Student: How does a binder grip a site where greasy leucines, isoleucines and phenylalanines lie among charged lysines and glutamates, spread over helices and loops? That is the problem posed by this excisionase family DNA binding domain-containing protein from Bacillota.

The target sequence is: METKVNDTFKAYSVLEIANMLGIGKTKTREILDSNILPVTKVGRQYFTSPAAIQEFLKKNIGKEIFF

The starting binder, a nanobody, is: EVQLVESGGGLVQAGDSLRLSCTASGRTFNILAYAWFRQAPGKEREFVSVIFQIVGDTDYADSVRGRFSISADSAKNTVYLQMNSLKPEDTAVYYCAVAILTVNEESDPYPLSTHWGQGTQVTVSS

Predicted complex (target, then binder):
Amino acid sequence: METKVNDTFKAYSVLEIANMLGIGKTKTREILDSNILPVTKVGRQYFTSPAAIQEFLKKNIGKEIFF
Amino acid sequence: EVQLVESGGGLVQAGDSLRLSCTASGRTFNILAYAWFRQAPGKEREFVSVIFQIVGDTDYADSVRGRFSISADSAKNTVYLQMNSLKPEDTAVYYCAVAILTVNEESDPYPLSTHWGQGTQVTVSS
Repeated sequence: METKVNDTFKAYSVLEIANMLGIGKTKTREILDSNILPVTKVGRQYFTSPAAIQEFLKKNIGKEIFF
Repeated sequence: EVQLVESGGGLVQAGDSLRLSCTASGRTFNILAYAWFRQAPGKEREFVSVIFQIVGDTDYADSVRGRFSISADSAKNTVYLQMNSLKPEDTAVYYCAVAILTVNEESDPYPLSTHWGQGTQVTVSS
């Protein structure tokens, strides 16, 4: 079986998500708490996948996302 | 501020190839995805292609799949669109777009934004 994208749905730490987004840990936590990204918070853990984040980006490119 | 500069547009004949490029500049931005959109006269802007920086995956509109190829050089903050087997219906202004996380210390009300270039004209004659 060949996978083009390493897509794992699991709990990610804030640091792991920060690395995906290319930003600092503090700003990542703010973004996660804003509920913008397709992340399910269960307790203090954030469940998502790289594919879910990519799909969110695809749907929102061409739109301005403001708070 | 992010600035996007597209280049490579022009007038070509049907069946020809053309390569567009777009370079993003700015001091503090994190590009999550590069995209190309296009707008033909009298029509709404439509999606052409996207490349994601998170895992490097790509996607294309059905109308260009197999003919167009998107790639990126992250070191240069540059995205490319290789357009092969061009058709008259590909005639449009092509826009580069980036999805970025804009970091502002104080009053930034939006952490994720899309920035657009000014566009480059591609005209395909029959």

Tutor: It has to cover nonpolar surface without stranding polar groups. Each structure and binding outcome here comes from a model, not a measurement. Numbering runs sequentially along each chain, with no antibody scheme. Every swap is in the binder, whose binding loops are CDR1, CDR2 and CDR3, and every mutant is compared with the incumbent, the best design so far.

Student: Sort P109K, in CDR3, into one of three bins: stronger binder, weaker binder, or no change.

Tutor: Stronger binder, by a large predicted margin. The starting design has no reliable placement on the target, whereas this mutant does. Yet its Lys109 makes no lasting contact, so the contacts don't explain the gain. Removing a rigid proline may let the loop take a more suitable shape. This mutant becomes the incumbent.

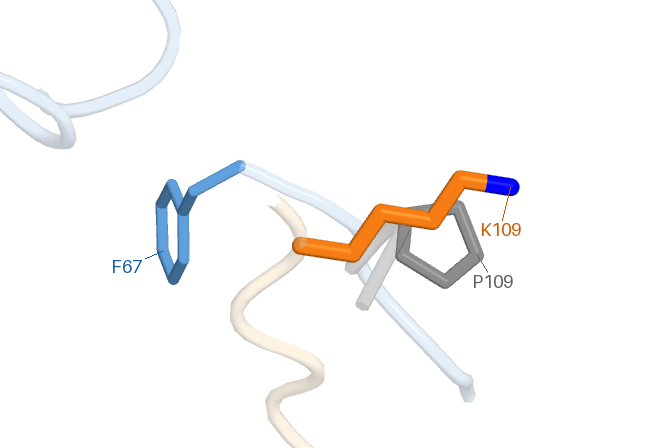
P109K is shown near target Phe67, with the old side chain gray, the new one orange and target residues blue. The close-ups each come from a single predicted structure, whose polar contacts are dashed; some don't hold up in repeat predictions, and the text doesn't count them.

Student: Classify the effect of L32R in CDR1 plus T114I in CDR3 on affinity: enhancing, neutral, or detrimental?

Tutor: Severely detrimental, as modelled. In the incumbent, Leu32 rests against target Leu21 and Leu57, while binder Thr114 hydrogen-bonds to the backbone of target Gly62. The mutant has no dependable binding geometry. Arginine brings charge to a greasy patch and isoleucine lacks threonine's hydroxyl, so either could be responsible. Neither is kept.

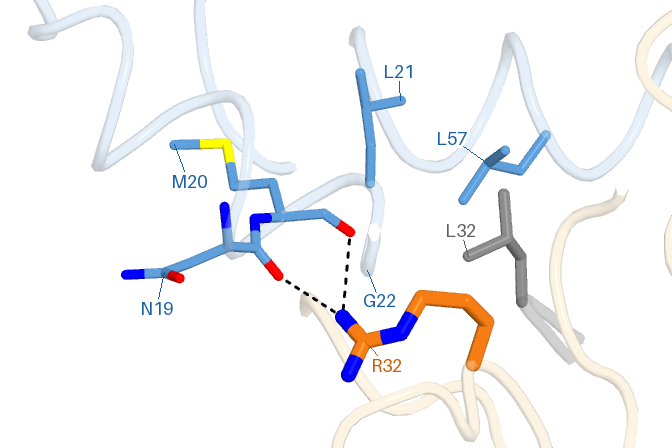
L32R is shown with target Met20, Leu21, Gly22 and Leu57.

Student: True or false: L32I would cost the binder some of its binding.

Tutor: True, a large loss is predicted, and the model can no longer place the nanobody with confidence. Isoleucine is as greasy as leucine but branches next to the backbone, which suggests that fitting against target Leu21 and Leu57 depends on shape. The binder keeps Leu32.

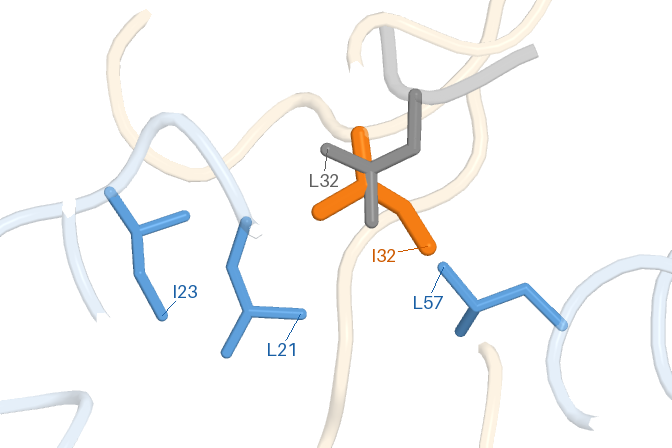
L32I is shown with target Leu21, Ile23 and Leu57.

Student: Would V50I in CDR2 with Y110F in CDR3 bind weaker than the incumbent, or stronger?

Tutor: Much weaker, the prediction says. Binder Tyr110 lies against target Lys27, Glu30, Ile31 and Phe67, hydrogen-bonding to Glu30 and pairing backbones with Phe67. Phenylalanine, lacking the hydroxyl, retains only the Lys27 and Ile31 contacts. Binder position 50 merely grazes the target either way. Elsewhere, binder Phe52 and Ile54 lose some packing, although Ala99 reaches target Ile61. The blame can't be divided, and both swaps are dropped.

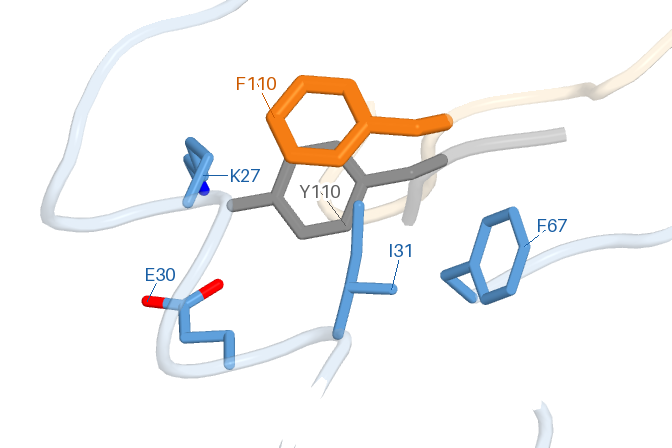
Y110F is shown with target Lys27, Glu30, Ile31 and Phe67.

Student: In terms of binding, is L112F in CDR3 an improvement or a regression?

Tutor: A large predicted regression. Binder Leu112 touches target Leu57 and forms a backbone hydrogen bond with target Ile65. With phenylalanine, no convincing complex emerges. Perhaps the ring fits less easily where the backbones meet. Leucine stays.

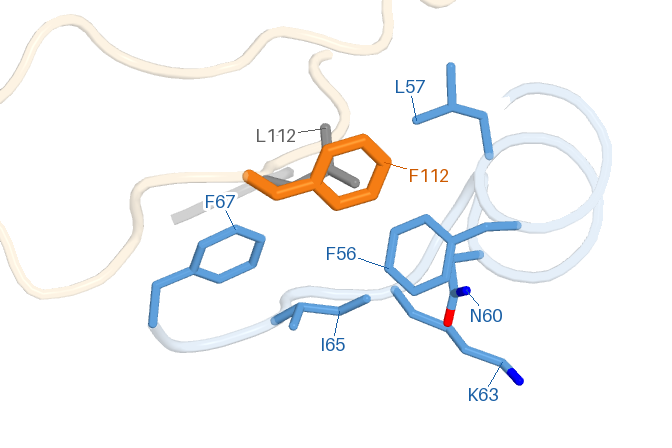
L112F is shown with target Phe56, Leu57, Asn60, Ile65 and Phe67.

Student: Tell me if S113E, next door, compromises binding.

Tutor: Yes, modelled binding is badly compromised. Binder Ser113 hydrogen-bonds to target Glu64, whereas glutamate finds no steady partner, plausibly because the two negative charges repel. Over in CDR2, Ile54 and Val55 also lose packing. The incumbent stands.

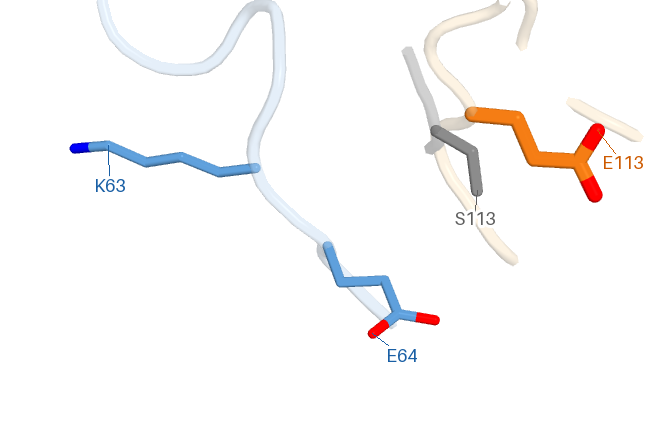
S113E is shown with target Lys63 and Glu64.

Student: Which bin takes L32Q: stronger, weaker, or no change?

Tutor: Roughly no change in predicted binding. Glutamine still leans on target Leu57 and trades packing against target Leu21 for a hydrogen bond to its backbone, while binder Val55 loses target Pro50. Since a polar residue succeeds where isoleucine fails, moderate size without a branch beside the backbone may matter more than greasiness. The incumbent still keeps leucine.

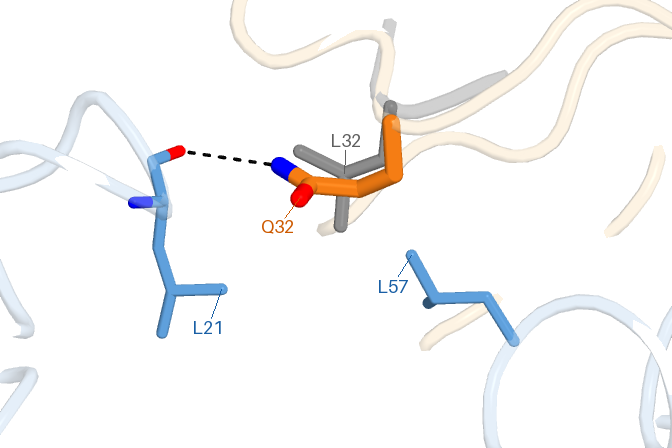
L32Q is shown with target Leu21 and Leu57.

Student: Is F52N, in CDR2, enhancing, neutral, or detrimental?

Tutor: Strongly detrimental to computed affinity. Binder Phe52 spreads across target Gln54, Leu57 and Lys58; even glutamine and lysine have carbon stretches that a ring can cover. Small, polar asparagine probably can't replace that surface, and the mutant's placement becomes uncertain. The swap is discarded.

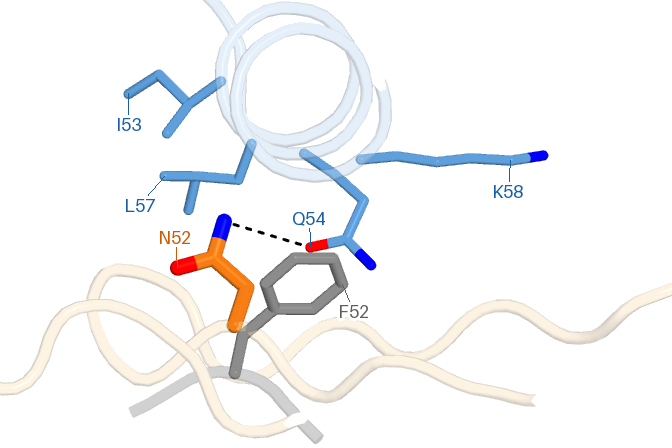
F52N is shown with target Ile53, Gln54, Leu57 and Lys58.

Student: True or false: D57N in CDR2 with E105P in CDR3 would cost some binding.

Tutor: True, the expected loss is large, with no trustworthy complex. Binder Asp57 touches target Val5 and hydrogen-bonds to target Gln54, while binder Glu105 has no regular partner. Asparagine changes charge and hydrogen-bonding pattern, and proline could bend CDR3 without touching the target at all. Their effects can't be separated, and neither is carried forward.

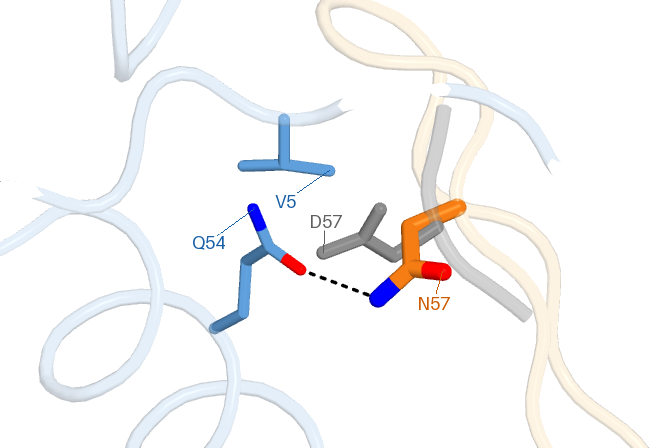
D57N is shown with target Val5 and Gln54.

Student: Would the T114Q mutant bind weaker or stronger?

Tutor: Far weaker, by prediction, with no settled position on the target. Binder Thr114 both nestles against target Gly62 and hydrogen-bonds to its backbone. Glutamine can hydrogen-bond too, but its polar group may reach too far for so close an approach. Threonine remains.

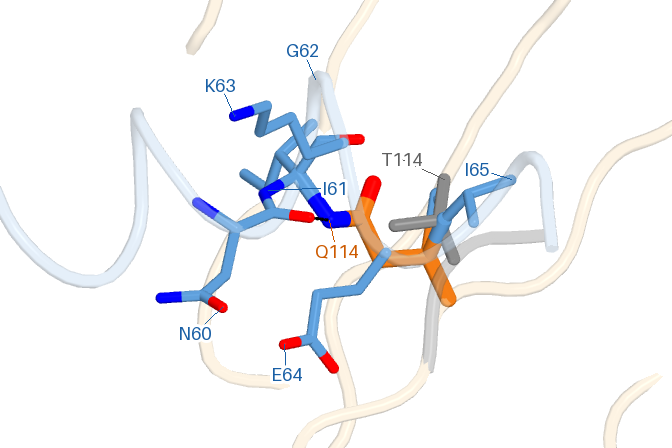
T114Q is shown with the target stretch from Asn60 to Ile65.

Student: Are F29D and N30M together, in CDR1, an improvement or a regression?

Tutor: A steep regression in modelled binding. Binder Phe29 only brushes target Gly22, but binder Asn30 hydrogen-bonds to the backbone of target Leu21. The mutant can't be placed reliably. Methionine cannot donate that bond, and replacing phenylalanine with a charge might unsettle the loop itself. Either could matter, and both are dropped.

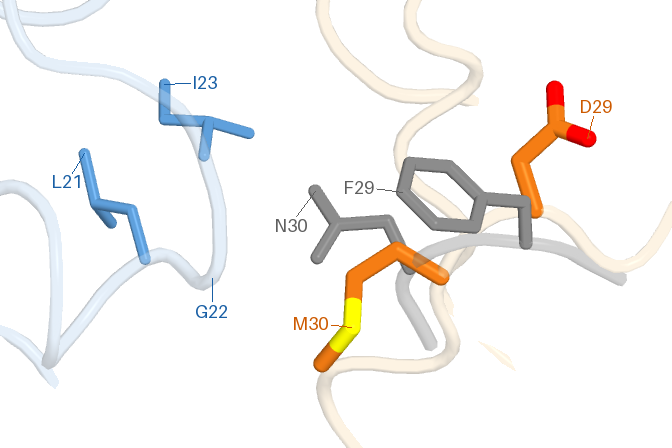
F29D and N30M are laid onto the earlier design's pose, beside target Leu21, Gly22 and Ile23.

Student: Does A35F, also in CDR1, compromise binding?

Tutor: Yes, heavily, according to the model, which finds no convincing arrangement. Binder Ala35 just skims target Ile61. A faint contact need not mean spare room, and a ring may crowd the target or the nanobody's own side chains. Alanine stays.

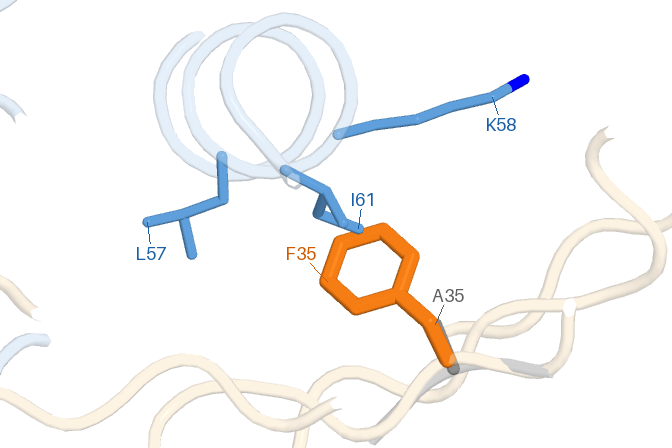
A35F is laid onto the earlier design's pose, beside target Leu57, Lys58 and Ile61.

Student: Sort F52E with L112Y: stronger, weaker, or no change.

Tutor: Plainly weaker, as predicted. Binder Glu52 keeps target Gln54 and Lys58 but loses Leu57. Binder Tyr112 preserves leucine's contacts, adding packing against target Asn60 and Ile65 and a hydrogen bond to the Leu57 backbone, so a ring can be accommodated there. Elsewhere in the binder, Ala35 and Val50 gain contacts, Val55 switches partners, and framework Phe37 and Phe47 lose packing. Lost aromatic coverage may outweigh the additions, though neither swap is isolated. The incumbent holds.

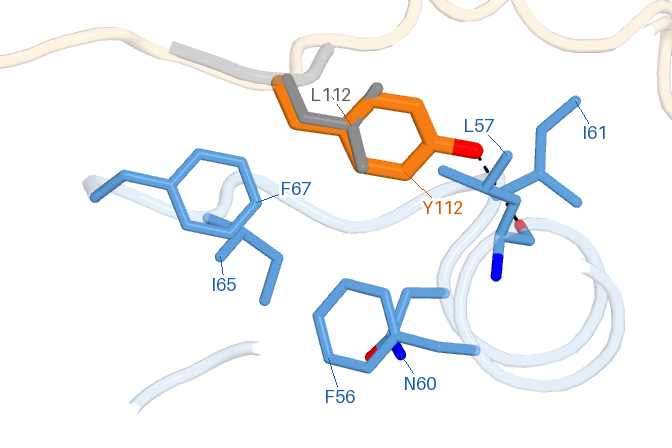
L112Y is shown with target Leu57, Asn60, Ile61, Ile65 and Phe67.

Student: Classify S107P with Y110W, both in CDR3: enhancing, neutral, or detrimental?

Tutor: Very detrimental to predicted affinity, leaving no credible complex. Binder Ser107 has no persistent contact, but proline would restrict the loop. Tryptophan may be too bulky for tyrosine's place among target Lys27, Glu30, Ile31 and Phe67. The cause is unresolved, and neither swap survives.

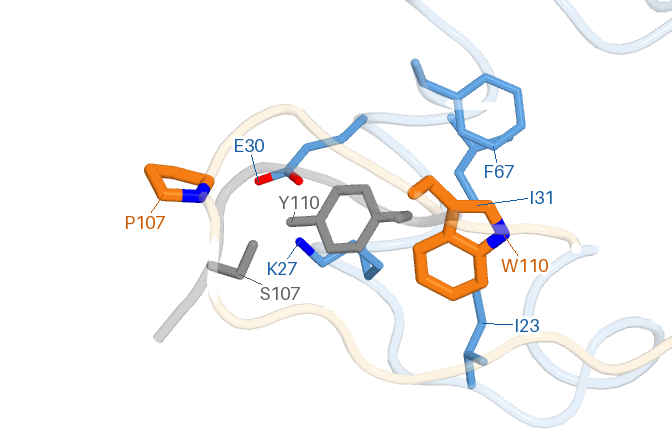
S107P and Y110W are shown with target Lys27, Glu30, Ile31 and Phe67.

Student: True or false: P111V, in CDR3, would cost some binding.

Tutor: False; it is predicted to gain binding. Valine sits against target Phe66 just as proline does, and the changes come nearby. Binder Asp108 gains a salt bridge and a backbone hydrogen bond with target Lys27. Binder Tyr110 picks up target Ile23 but loses its bond to Glu30, and binder Leu101 and Val103 give up some packing. Valine may let the loop resettle while preserving a nonpolar contact. P111V joins P109K in the new incumbent.

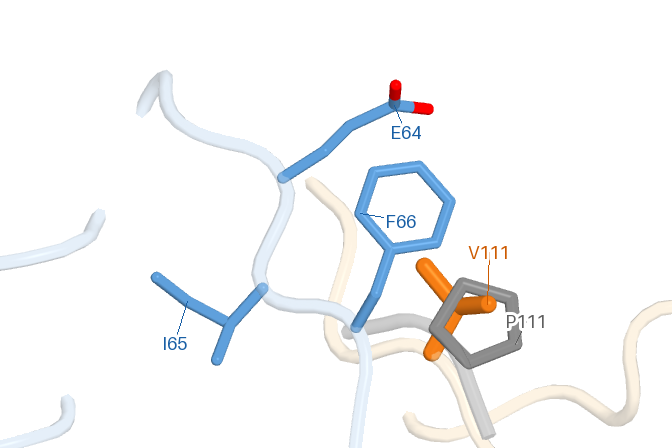
P111V is shown with target Glu64, Ile65 and Phe66.

Student: Would L32F bind weaker than this incumbent, or stronger?

Tutor: Much weaker, the model suggests. Leucine's fit against target Leu21 and Leu57 gives way to an uncertain placement of the whole nanobody. With glutamine tolerated and isoleucine disfavored, the likeliest reading is again shape, the ring being too broad. Leucine is retained.

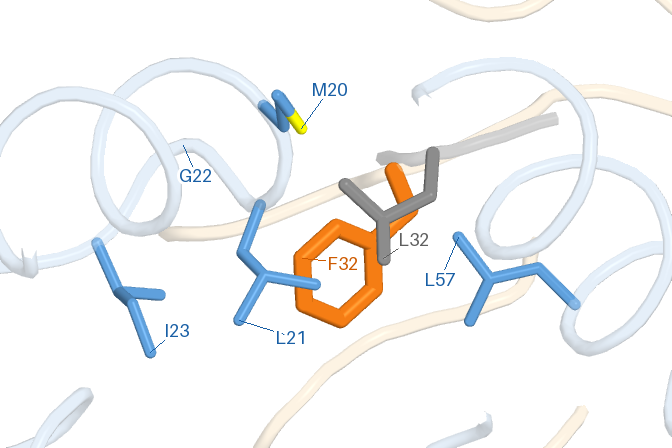
L32F is shown with target Met20, Leu21, Ile23 and Leu57.

Student: Is A99Q with Y110N, both in CDR3, an improvement or a regression?

Tutor: An improvement in predicted binding. Binder Ala99 has no stable contact, whereas glutamine reaches target Leu57 and Ile61 and hydrogen-bonds to the Leu57 backbone. Binder Asn110 gives up tyrosine's packing against target Ile23 and Lys27, but keeps Ile31 and the Phe67 backbone pairing, rests against Phe67 and hydrogen-bonds to Glu30. Binder Val103 now covers target Ile23 and Lys27, binder Leu101 regains target Ile31, and binder Asp108 loses its bonds to target Lys27. Longer reach at one position and less bulk at the other may both help, but neither earns the credit alone. Both are kept.

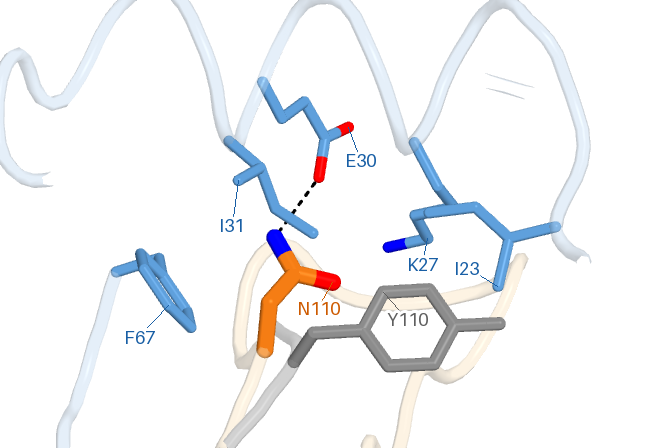
Y110N is shown with target Ile23, Lys27, Glu30, Ile31 and Phe67.

Student: Which design is best overall?

Tutor: This one, carrying A99Q, P109K, Y110N and P111V. It is predicted to bind far better than the start, with a confidently modelled interface.

Its sequence is: EVQLVESGGGLVQAGDSLRLSCTASGRTFNILAYAWFRQAPGKEREFVSVIFQIVGDTDYADSVRGRFSISADSAKNTVYLQMNSLKPEDTAVYYCAVQILTVNEESDKNVLSTHWGQGTQVTVSS

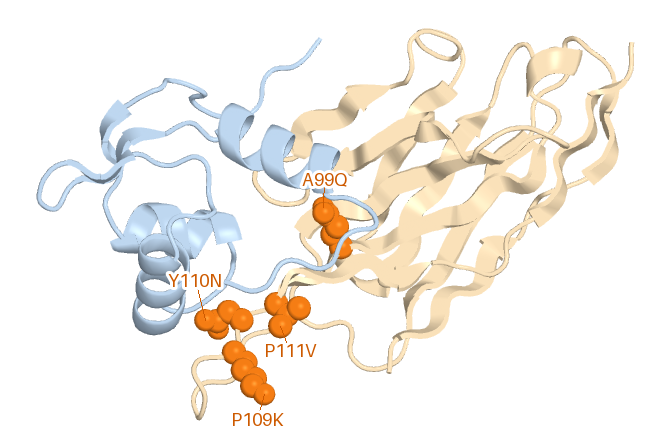
The whole final complex is shown with the target pale blue, the binder pale orange and the side chains that differ from the start as orange spheres.

Student: So what does this target want from a binder?

Tutor: The predictions favor nonpolar packing edged with hydrogen bonds, many to the target's backbone. Target Leu57 is the hub, surrounded by binder Leu32, Phe52, Ile54, Gln99 and Leu112. Framework aromatics Phe37, Phe47 and Trp116 cover target Lys58 and Ile61, and binder Asp59 forms a salt bridge with that lysine. Binder positions 110 and 112 pair backbones with target Phe67 and Ile65, while binder Leu101 and Val103 cover the patch around target Ile23.

On the binder, the predictions favor leucine or glutamine at 32, an aromatic ring at 52, a small residue at 35, leucine at 112, and short hydroxyl side chains at 113 and 114. They prefer lysine at 109 and valine at 111 to proline, and support amides at 99 and 110 as a pair. Hydrogen-bonding Asn30 and Asp57 look worth keeping, though that evidence comes from double swaps.

They argue against isoleucine or a ring at 32, bulk at 35, a long side chain at 114, and negative charge facing target Glu64. Extra size alone earns nothing in these models: a side chain has to suit both the space and the loop that carries it.